User: Which surface of the target does this binder cover? The target is a MarR family DNA-binding transcriptional regulator from Nonomuraea.

Target sequence: MDRPIGYWLKHLDNLLESAMDQALETVTRREWQVLNAAAQGGGSGPMPFDGVEEAVERLVARGWLSDERLTEAGKAAHAEIAERVGRFRRQVSAGVTPEEYQATVDVLRRMAANLTGPPTS

Starting binder: SLSEEEKQEIESFLSALPKHLKSQGLLTENGKISNFSEAYEYVKDYIKGIEKKYGIKLDESDIRKGISAAKNLSDKQKEEVIELAVDYLKSQ

The two are predicted to dock like this:
């Protein structure tokens, strides 16, 4: 018997999380967020997250960030991580048509609405 | 109770959320979310961060008002981010 949709949702979610962790192996999620903001030249304003100051301190200590800007080493590190993240993102949809993808999303959206939506009618 | 300064800061954080998503490569100029799982987690952390910082609970009205105030963004970009944030709130 084929496994039900709930199994695949949980399994795929775990696989996606694992692939992202592997792509970010050299940095924490907060460090990655700080690197991304710095790569865009800043200007989005402060982040309301815990751990941002610590991430900045670690990136400065590595020599990747200075005066809120990526150093040359930081630019190189950011580019390498971005390529790994982009590669895994492209692989997830390999062999899946745009039509299949959209139909899957539409089904999932309806199921979510059934659990969070208005009174049943 | 929140001061006027704190209320302005909260609105400023909420109105900045779409630009933060863009800087992360998660929101396109066309209003598409380029990675929903990562964008969802970002928005969740962002909202939780505001709630923790100010000791408050944001609701759907707060989200719609705050994100709608964003400048230099299309209606489609704002609506996509609002929907994502509201989806998070509804899962709580």
């Amino acid at each position: 018997m084929d496994r039900p949709i709930g199994y695949w949702l949980k399994h795929l979610d775990n696989l996606l999380e694992s692939a992202m962790d592997q792509a970010l192996e050299t940095v924490t999620r907060r460090e990655w967020q700080v690197l991304n903001a710095a790569a865009q030249g800043g200007g989005s304003g402060p982040m309301p997250f815990d751990g941002v100051e610590e991430a900045v301190e670690r990136l400065v200590a590595r020599g990747w960030l200075s005066d809120e800007r990526l150093t040359e080493a930081g630019k190189a590190a950011h580019a390498e991580i971005a390529e790994r993240v982009g590669r895994f993102r492209r692989q997830v949809s390999a062999g899946v048509t745009p039509e299949e993808y959209q139909a899957t999303v539409d089904v999932l959206r309806r199921m979510a609405a059934n659990l969070t939506g208005p009174p049943t009618s | 109770s929140l001061s006027e300064e704190e209320k302005q800061e909260i609105e400023s954080f909420l109105s900045a959320l779409p630009k933060h998503l863009k800087s992360q490569g998660l929101l396109t100029e066309n209003g598409k979310i380029s990675n929903f799982s990562e964008a969802y987690e970002y928005v969740k952390d962002y909202i939780k961060g505001i709630e923790k910082k100010y000791g408050i609970k944001l609701d759907e009205s707060d989200i719609r008002k705050g994100i709608s105030a964003a400048k230099n963004l299309s209606d489609k970009q704002k609506e996509e981010v609002i929907e994502l944030a509201v989806d998070y709130l509804k899962s709580q």

Advisor: It covers the target's loop from Ser44 to Asp50, the neighboring helix bearing Gln33, Asn36 and Gln40, and Arg89 on another helix. The structures and the changes in binding all come from prediction, with nothing measured in a lab.

User: With the starting binder as the reference, does changing histidine 20 to isoleucine, serine 37 to arginine, glutamate 38 to tyrosine and tyrosine 42 to arginine make it stickier?

Advisor: No, it is predicted to be far less sticky, with no reliable bound structure. In the reference, His20 in helix 1 hydrogen-bonds to the target's loop backbone. In helix 2, Glu38 pairs with target Arg89, and Tyr42 rests against target Gln33 and Phe49. Losing any of these could matter.

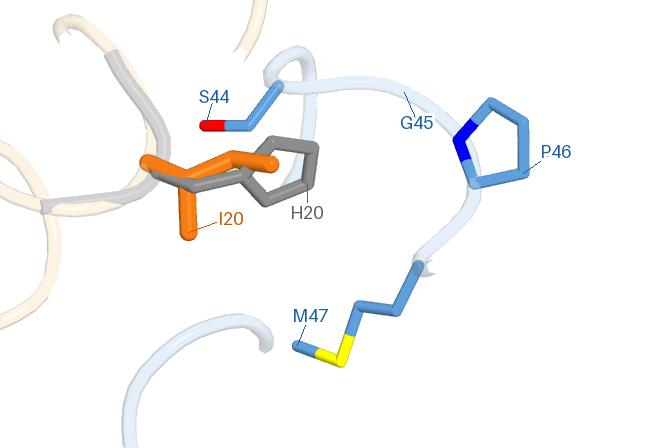
Histidine 20 to isoleucine, overlaid on the reference pose by target Ser44 to Met47, with the old side chain gray, the new one orange and target residues blue. Here and below, any dashes link polar atoms that lie close in one sampled model; the text counts only contacts that most of the models share.

User: Does glutamate 38 to lysine alone push affinity up or down?

Advisor: Down, sharply, in the prediction. The salt bridge to target Arg89 gives way to one with target Glu17, but Lys38 sits near the likewise positive target Arg29. Binder His20 also loses its loop hydrogen bonds. The charge reversal probably unsettles the wider interface.

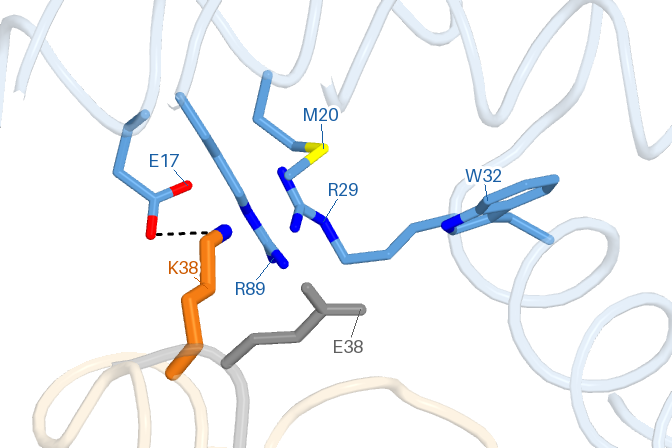
Glutamate 38 to lysine, with target Glu17, Arg29 and Arg89.

User: I need to at least match the reference. Does a design with phenylalanine 13 to methionine, glutamate 41 to alanine, isoleucine 50 to valine and lysine 52 to isoleucine clear that bar?

Advisor: No, its predicted binding falls short. Met13 in helix 1 keeps target Pro48 but loses Pro46, while Val50 still meets Pro48. Ile52 cannot keep lysine's salt bridge to target Asp50. Thinner packing and the missing charge are both plausible causes.

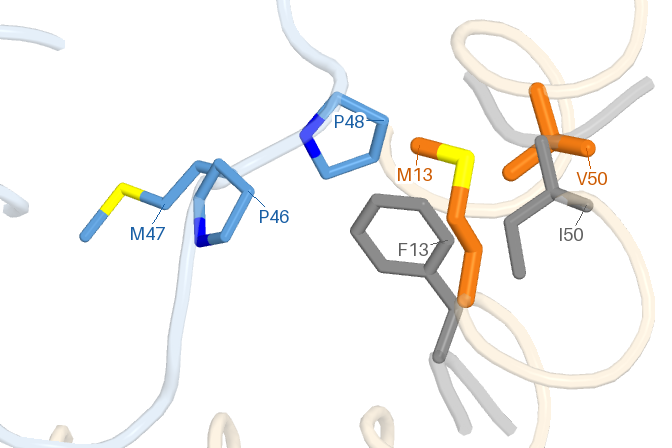
Phenylalanine 13 to methionine and isoleucine 50 to valine, with target Pro46, Met47 and Pro48.

User: Would glutamine 24 to asparagine, glutamate 38 to leucine, tyrosine 42 to phenylalanine and lysine 52 to arginine help or hurt?

Advisor: They are predicted to hurt. Gln24 in helix 1 hydrogen-bonds to target Asn36 and the Gln33 backbone; the shorter asparagine makes neither bond. Leu38 and Phe42 gain greasy contacts with target Met20 and Met47, respectively, but the salt bridges to target Arg89 and Asp50 disappear. The added packing apparently does not compensate.

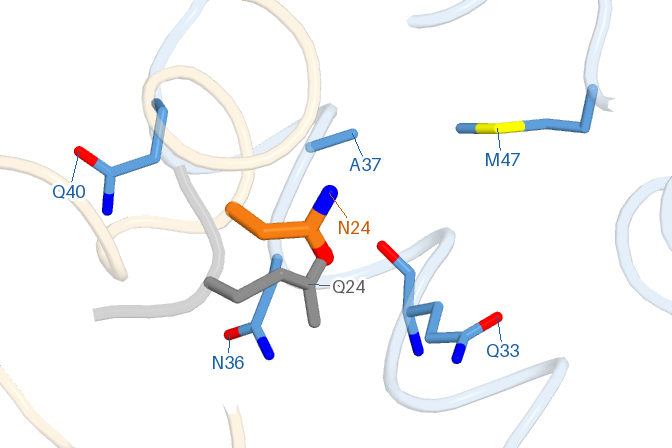
Glutamine 24 to asparagine, with target Gln33 and Asn36.

User: Is binding better after lysine 44 to arginine, or not?

Advisor: Not better; the prediction is about unchanged. Neither side chain at this helix 2 position holds on to the target. A salt bridge appears between binder Glu41 and target Arg29 without evident benefit, and the reference stays.

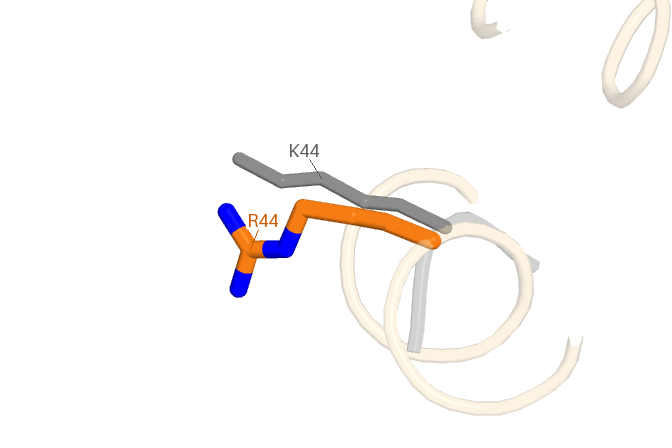
Lysine 44 to arginine, with no target residue near enough to show.

User: Does leucine 26 to arginine make the binder stickier?

Advisor: No, it is modelled as less sticky. Leu26, in the loop after helix 1, grazes target Arg89, whereas Arg26 finds no lasting partner. Hydrogen bonds from binder His20 to target Ser44 and binder Gln24 to target Asn36 vanish. A positive charge may be unwelcome near Arg89.

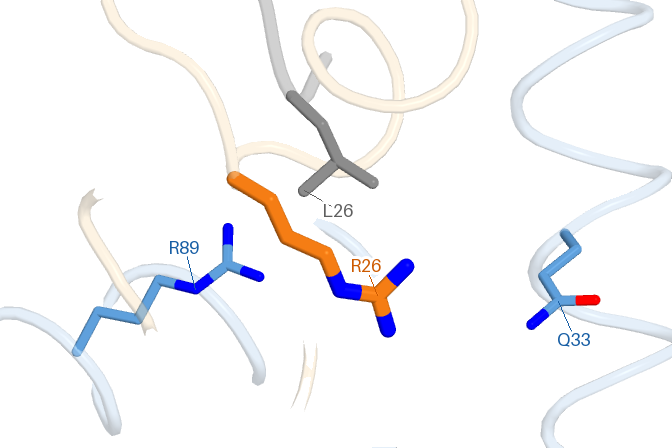
Leucine 26 to arginine, with target Gln33 and Arg89.

User: Which way does affinity move with serine 23 to threonine, glutamate 38 to arginine, glutamate 41 to methionine and tyrosine 42 to lysine?

Advisor: Far down, by the prediction, and no trustworthy pose emerges. The design again puts a positive charge in place of target Arg89's partner, removes the ring against target Phe49, and alters Ser23 beside target Gln40. The charge reversal is a suspect, though not isolated here.

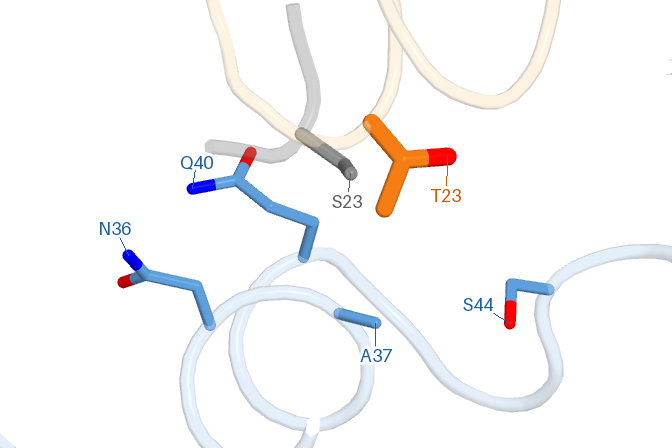
Serine 23 to threonine, with target Asn36, Ala37 and Gln40.

User: Does leucine 26 to phenylalanine at least match the reference?

Advisor: Yes, it surpasses it in predicted binding and becomes the reference. Like leucine, the ring only brushes target Arg89. However, binder Asn35 gains a hydrogen bond to Arg89, and binder Lys19 now meets target Ser44. The larger side chain may act indirectly, by settling the binder's loop.

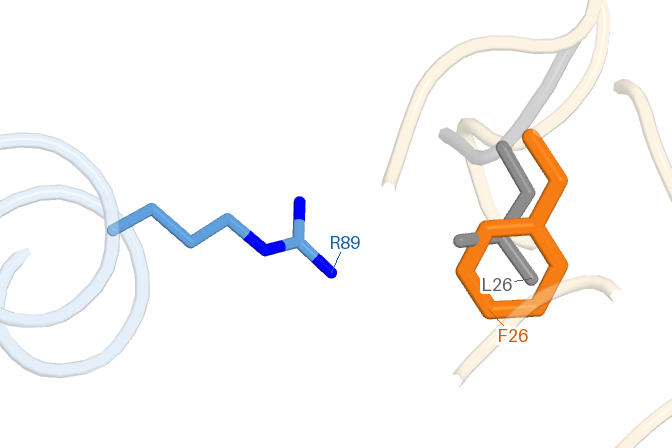
Leucine 26 to phenylalanine, beside target Arg89.

User: Would phenylalanine 13 to tyrosine, serine 37 to aspartate, tyrosine 46 to tryptophan and glycine 49 to alanine help or hurt?

Advisor: They help in the model, and all carry forward into the new reference. Tyr13 and, in helix 2, Trp46 add target Met47 to their contacts. Ala49 settles against target Pro48 and Phe49, while Asp37 only skims target Tyr101. Fuller coverage of the hydrophobic loop seems to outweigh losing the salt bridge from binder Asp45 to target Arg30, though no single replacement can take the credit.

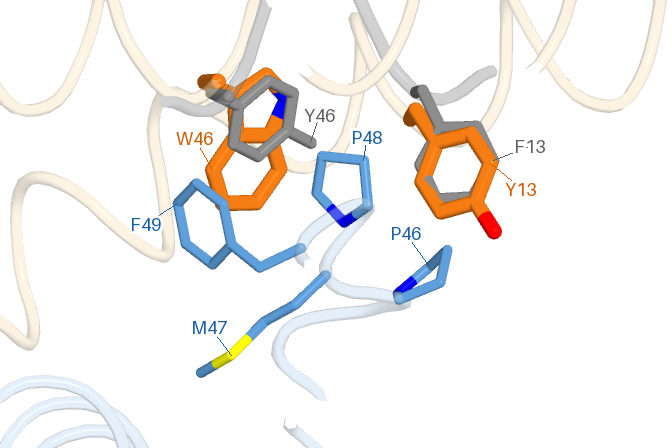
Tyrosine 46 to tryptophan and phenylalanine 13 to tyrosine, with target Pro46 to Phe49.

User: Is binding better after glutamine 24 to arginine?

Advisor: No, it is predicted to be much worse. Arg24 still lies against target Asn36, but the hydrogen bonds to it and to target Gln33 are gone. Glutamine's amide can both donate and accept hydrogen bonds, which probably suits this spot better than a long, charged donor.

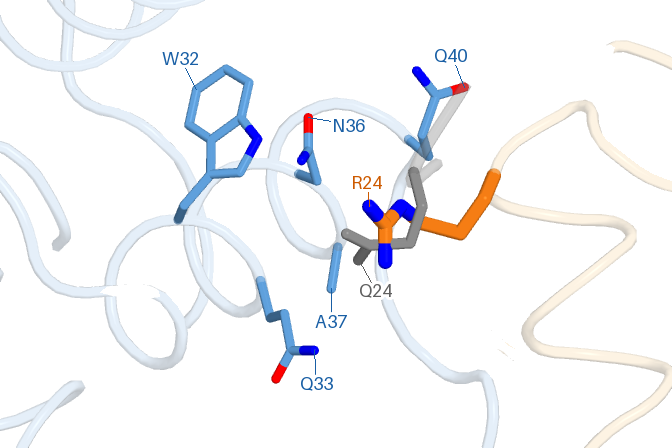
Glutamine 24 to arginine, with target Gln33 and Asn36.

User: Do serine 12 to histidine, serine 23 to glycine, glutamine 24 to glutamate and tyrosine 42 to tryptophan make it stickier?

Advisor: No, less sticky in the prediction. His12 gains packing on target Pro46, Gly23 makes a backbone hydrogen bond to target Gln40, and Trp42 keeps tyrosine's partners. Glu24 still bonds to target Asn36 but loses Gln33, perhaps because a carboxylate cannot donate to a backbone carbonyl.

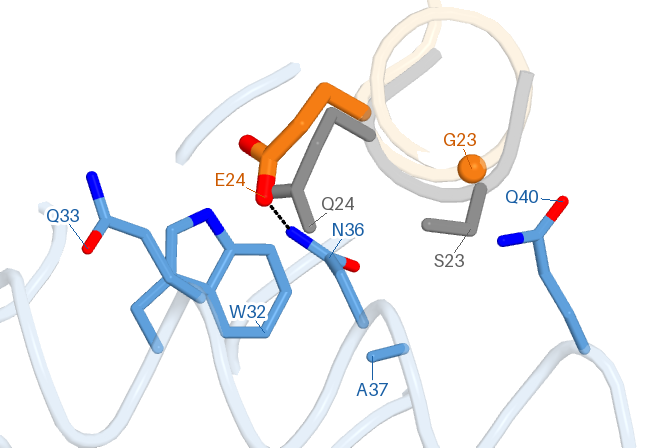
Glutamine 24 to glutamate and serine 23 to glycine, with target Gln33, Asn36 and Gln40.

User: Do tyrosine 13 to leucine, glutamine 24 to leucine, phenylalanine 26 to glycine and tryptophan 46 to phenylalanine push affinity up or down?

Advisor: Steeply down, as computed. Leu13 keeps tyrosine's partners, but Leu24 cannot form glutamine's hydrogen bonds, Gly26 loses touch with target Arg89, and Phe46 no longer reaches target Met47. These losses may add up.

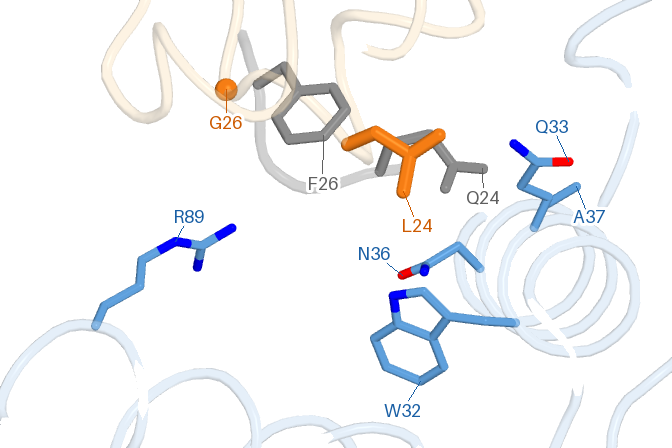
Glutamine 24 to leucine and phenylalanine 26 to glycine, with target Gln33, Asn36 and Arg89.

User: Does a design with histidine 20 to threonine, serine 23 to leucine, glutamine 24 to histidine and glutamate 38 to tryptophan hold up against the reference?

Advisor: No, its predicted binding falls far short. Thr20 lets go of the target's loop, and Leu23 and His24 only graze the target's helix. Trp38 lies against target Met20, Leu24, Trp32 and Val85 instead of pairing with Arg89. Hydrophobic bulk again seems a poor substitute for polar anchors.

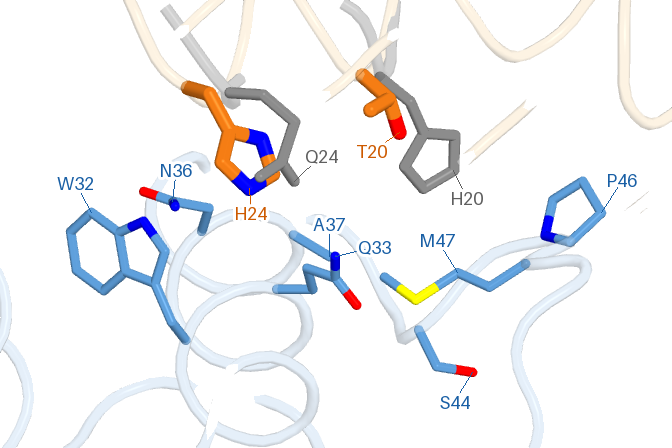
Glutamine 24 to histidine and histidine 20 to threonine, with target Gln33, Asn36, Ser44 and Met47.

User: Would asparagine 35 to histidine help or hurt?

Advisor: Neither, really, according to the model, so Asn35 stays. Both side chains at this loop position lean on target Arg89 and hydrogen-bond to it, probably because either can act as an acceptor.

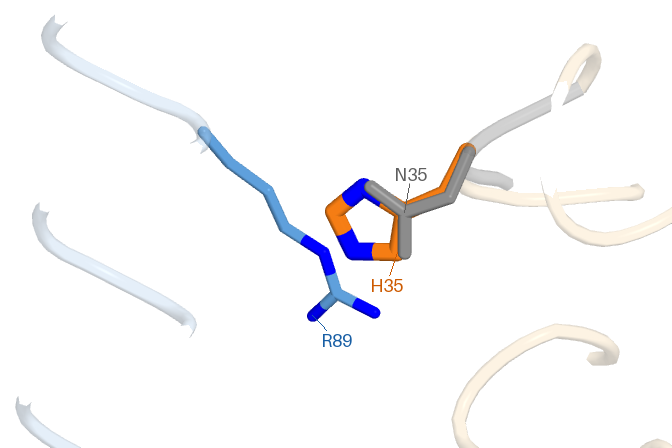
Asparagine 35 to histidine, beside target Arg89.

User: Is binding better after serine 12 to asparagine?

Advisor: No, it is expected to be about the same, and serine stays. Ser12 in helix 1 has only a glancing contact with target Pro46, so losing it apparently costs little.

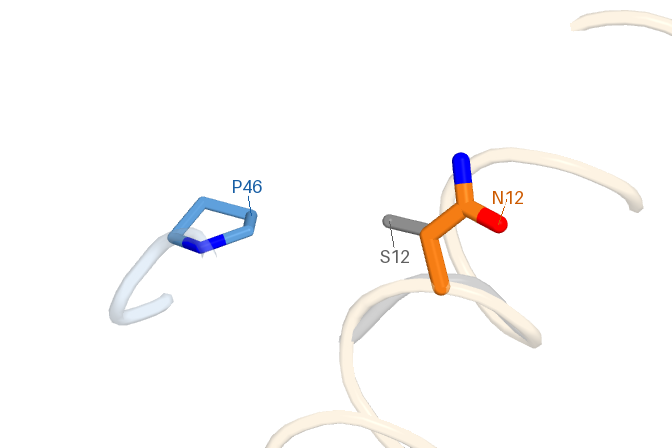
Serine 12 to asparagine, near target Pro46.

User: Do serine 12 to aspartate, tyrosine 13 to histidine, serine 23 to methionine and tryptophan 46 to arginine make it stickier?

Advisor: No, it is predicted to be far less sticky, with no dependable pose. In the reference, Tyr13 and Trp46 cover target Pro46 to Phe49. More polar or charged side chains probably suit that greasy stretch poorly, although the other replacements may contribute.

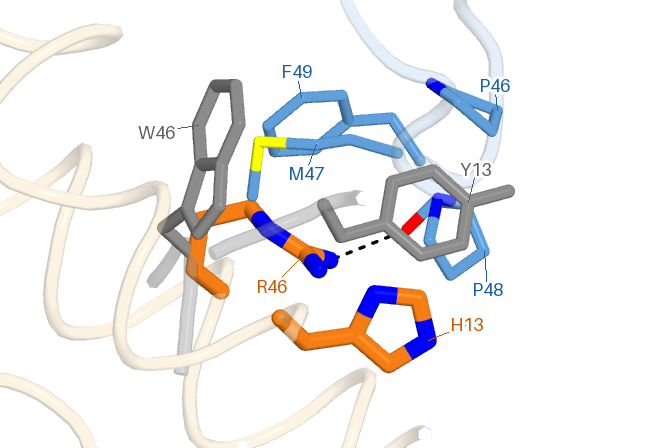
Tryptophan 46 to arginine and tyrosine 13 to histidine, with target Pro46 to Phe49.

User: Does phenylalanine 26 to leucine push affinity up or down?

Advisor: Down, in the prediction, so Phe26 stays. Both side chains merely brush target Arg89, so the contacts do not explain the difference. It does agree with the earlier gain from the opposite replacement.

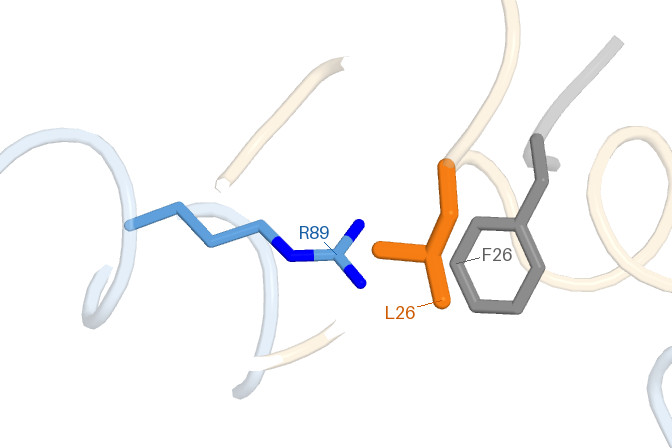
Phenylalanine 26 to leucine, beside target Arg89.

User: Which design is best overall, and what does this target want?

Advisor: The best predicted binder carries Tyr13, Phe26, Asp37, Trp46 and Ala49 in the starting sequence.

Final binder: SLSEEEKQEIESYLSALPKHLKSQGFLTENGKISNFDEAYEYVKDWIKAIEKKYGIKLDESDIRKGISAAKNLSDKQKEEVIELAVDYLKSQ

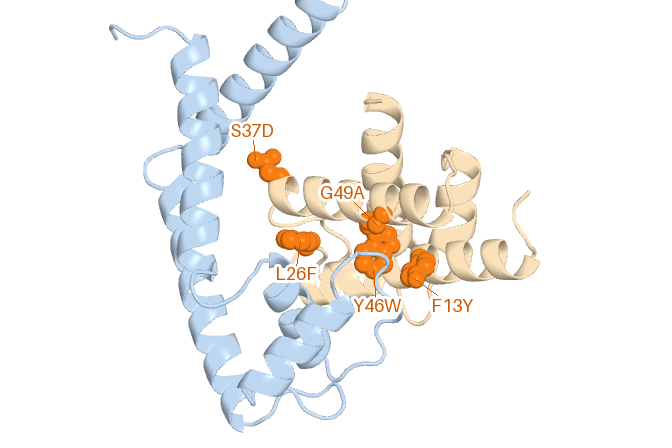
The final complex, with the target pale blue, the binder pale orange and the changed side chains as orange spheres.

The predictions favor broad packing over the target's Pro46 to Phe49, supplied by binder Tyr13, Tyr42, Trp46, Ala49 and Ile50. They also favor specific polar partners: binder Gln24 for target Gln33 and Asn36, binder His20 for the target's loop backbone, and binder Lys52 for target Asp50. Single replacements support Gln24, while His20, Lys52 and the packing residues are changed only in combinations.

Around target Arg89, the predictions favor a negative charge at binder position 38 and phenylalanine at 26, with either asparagine or histidine at 35. Binder positions 12 and 44 tolerate conservative replacements. The changes to avoid are positive charges at binder positions 24, 26 and 38 and, less certainly, charged side chains against the hydrophobic loop or greasy bulk in place of the polar anchors.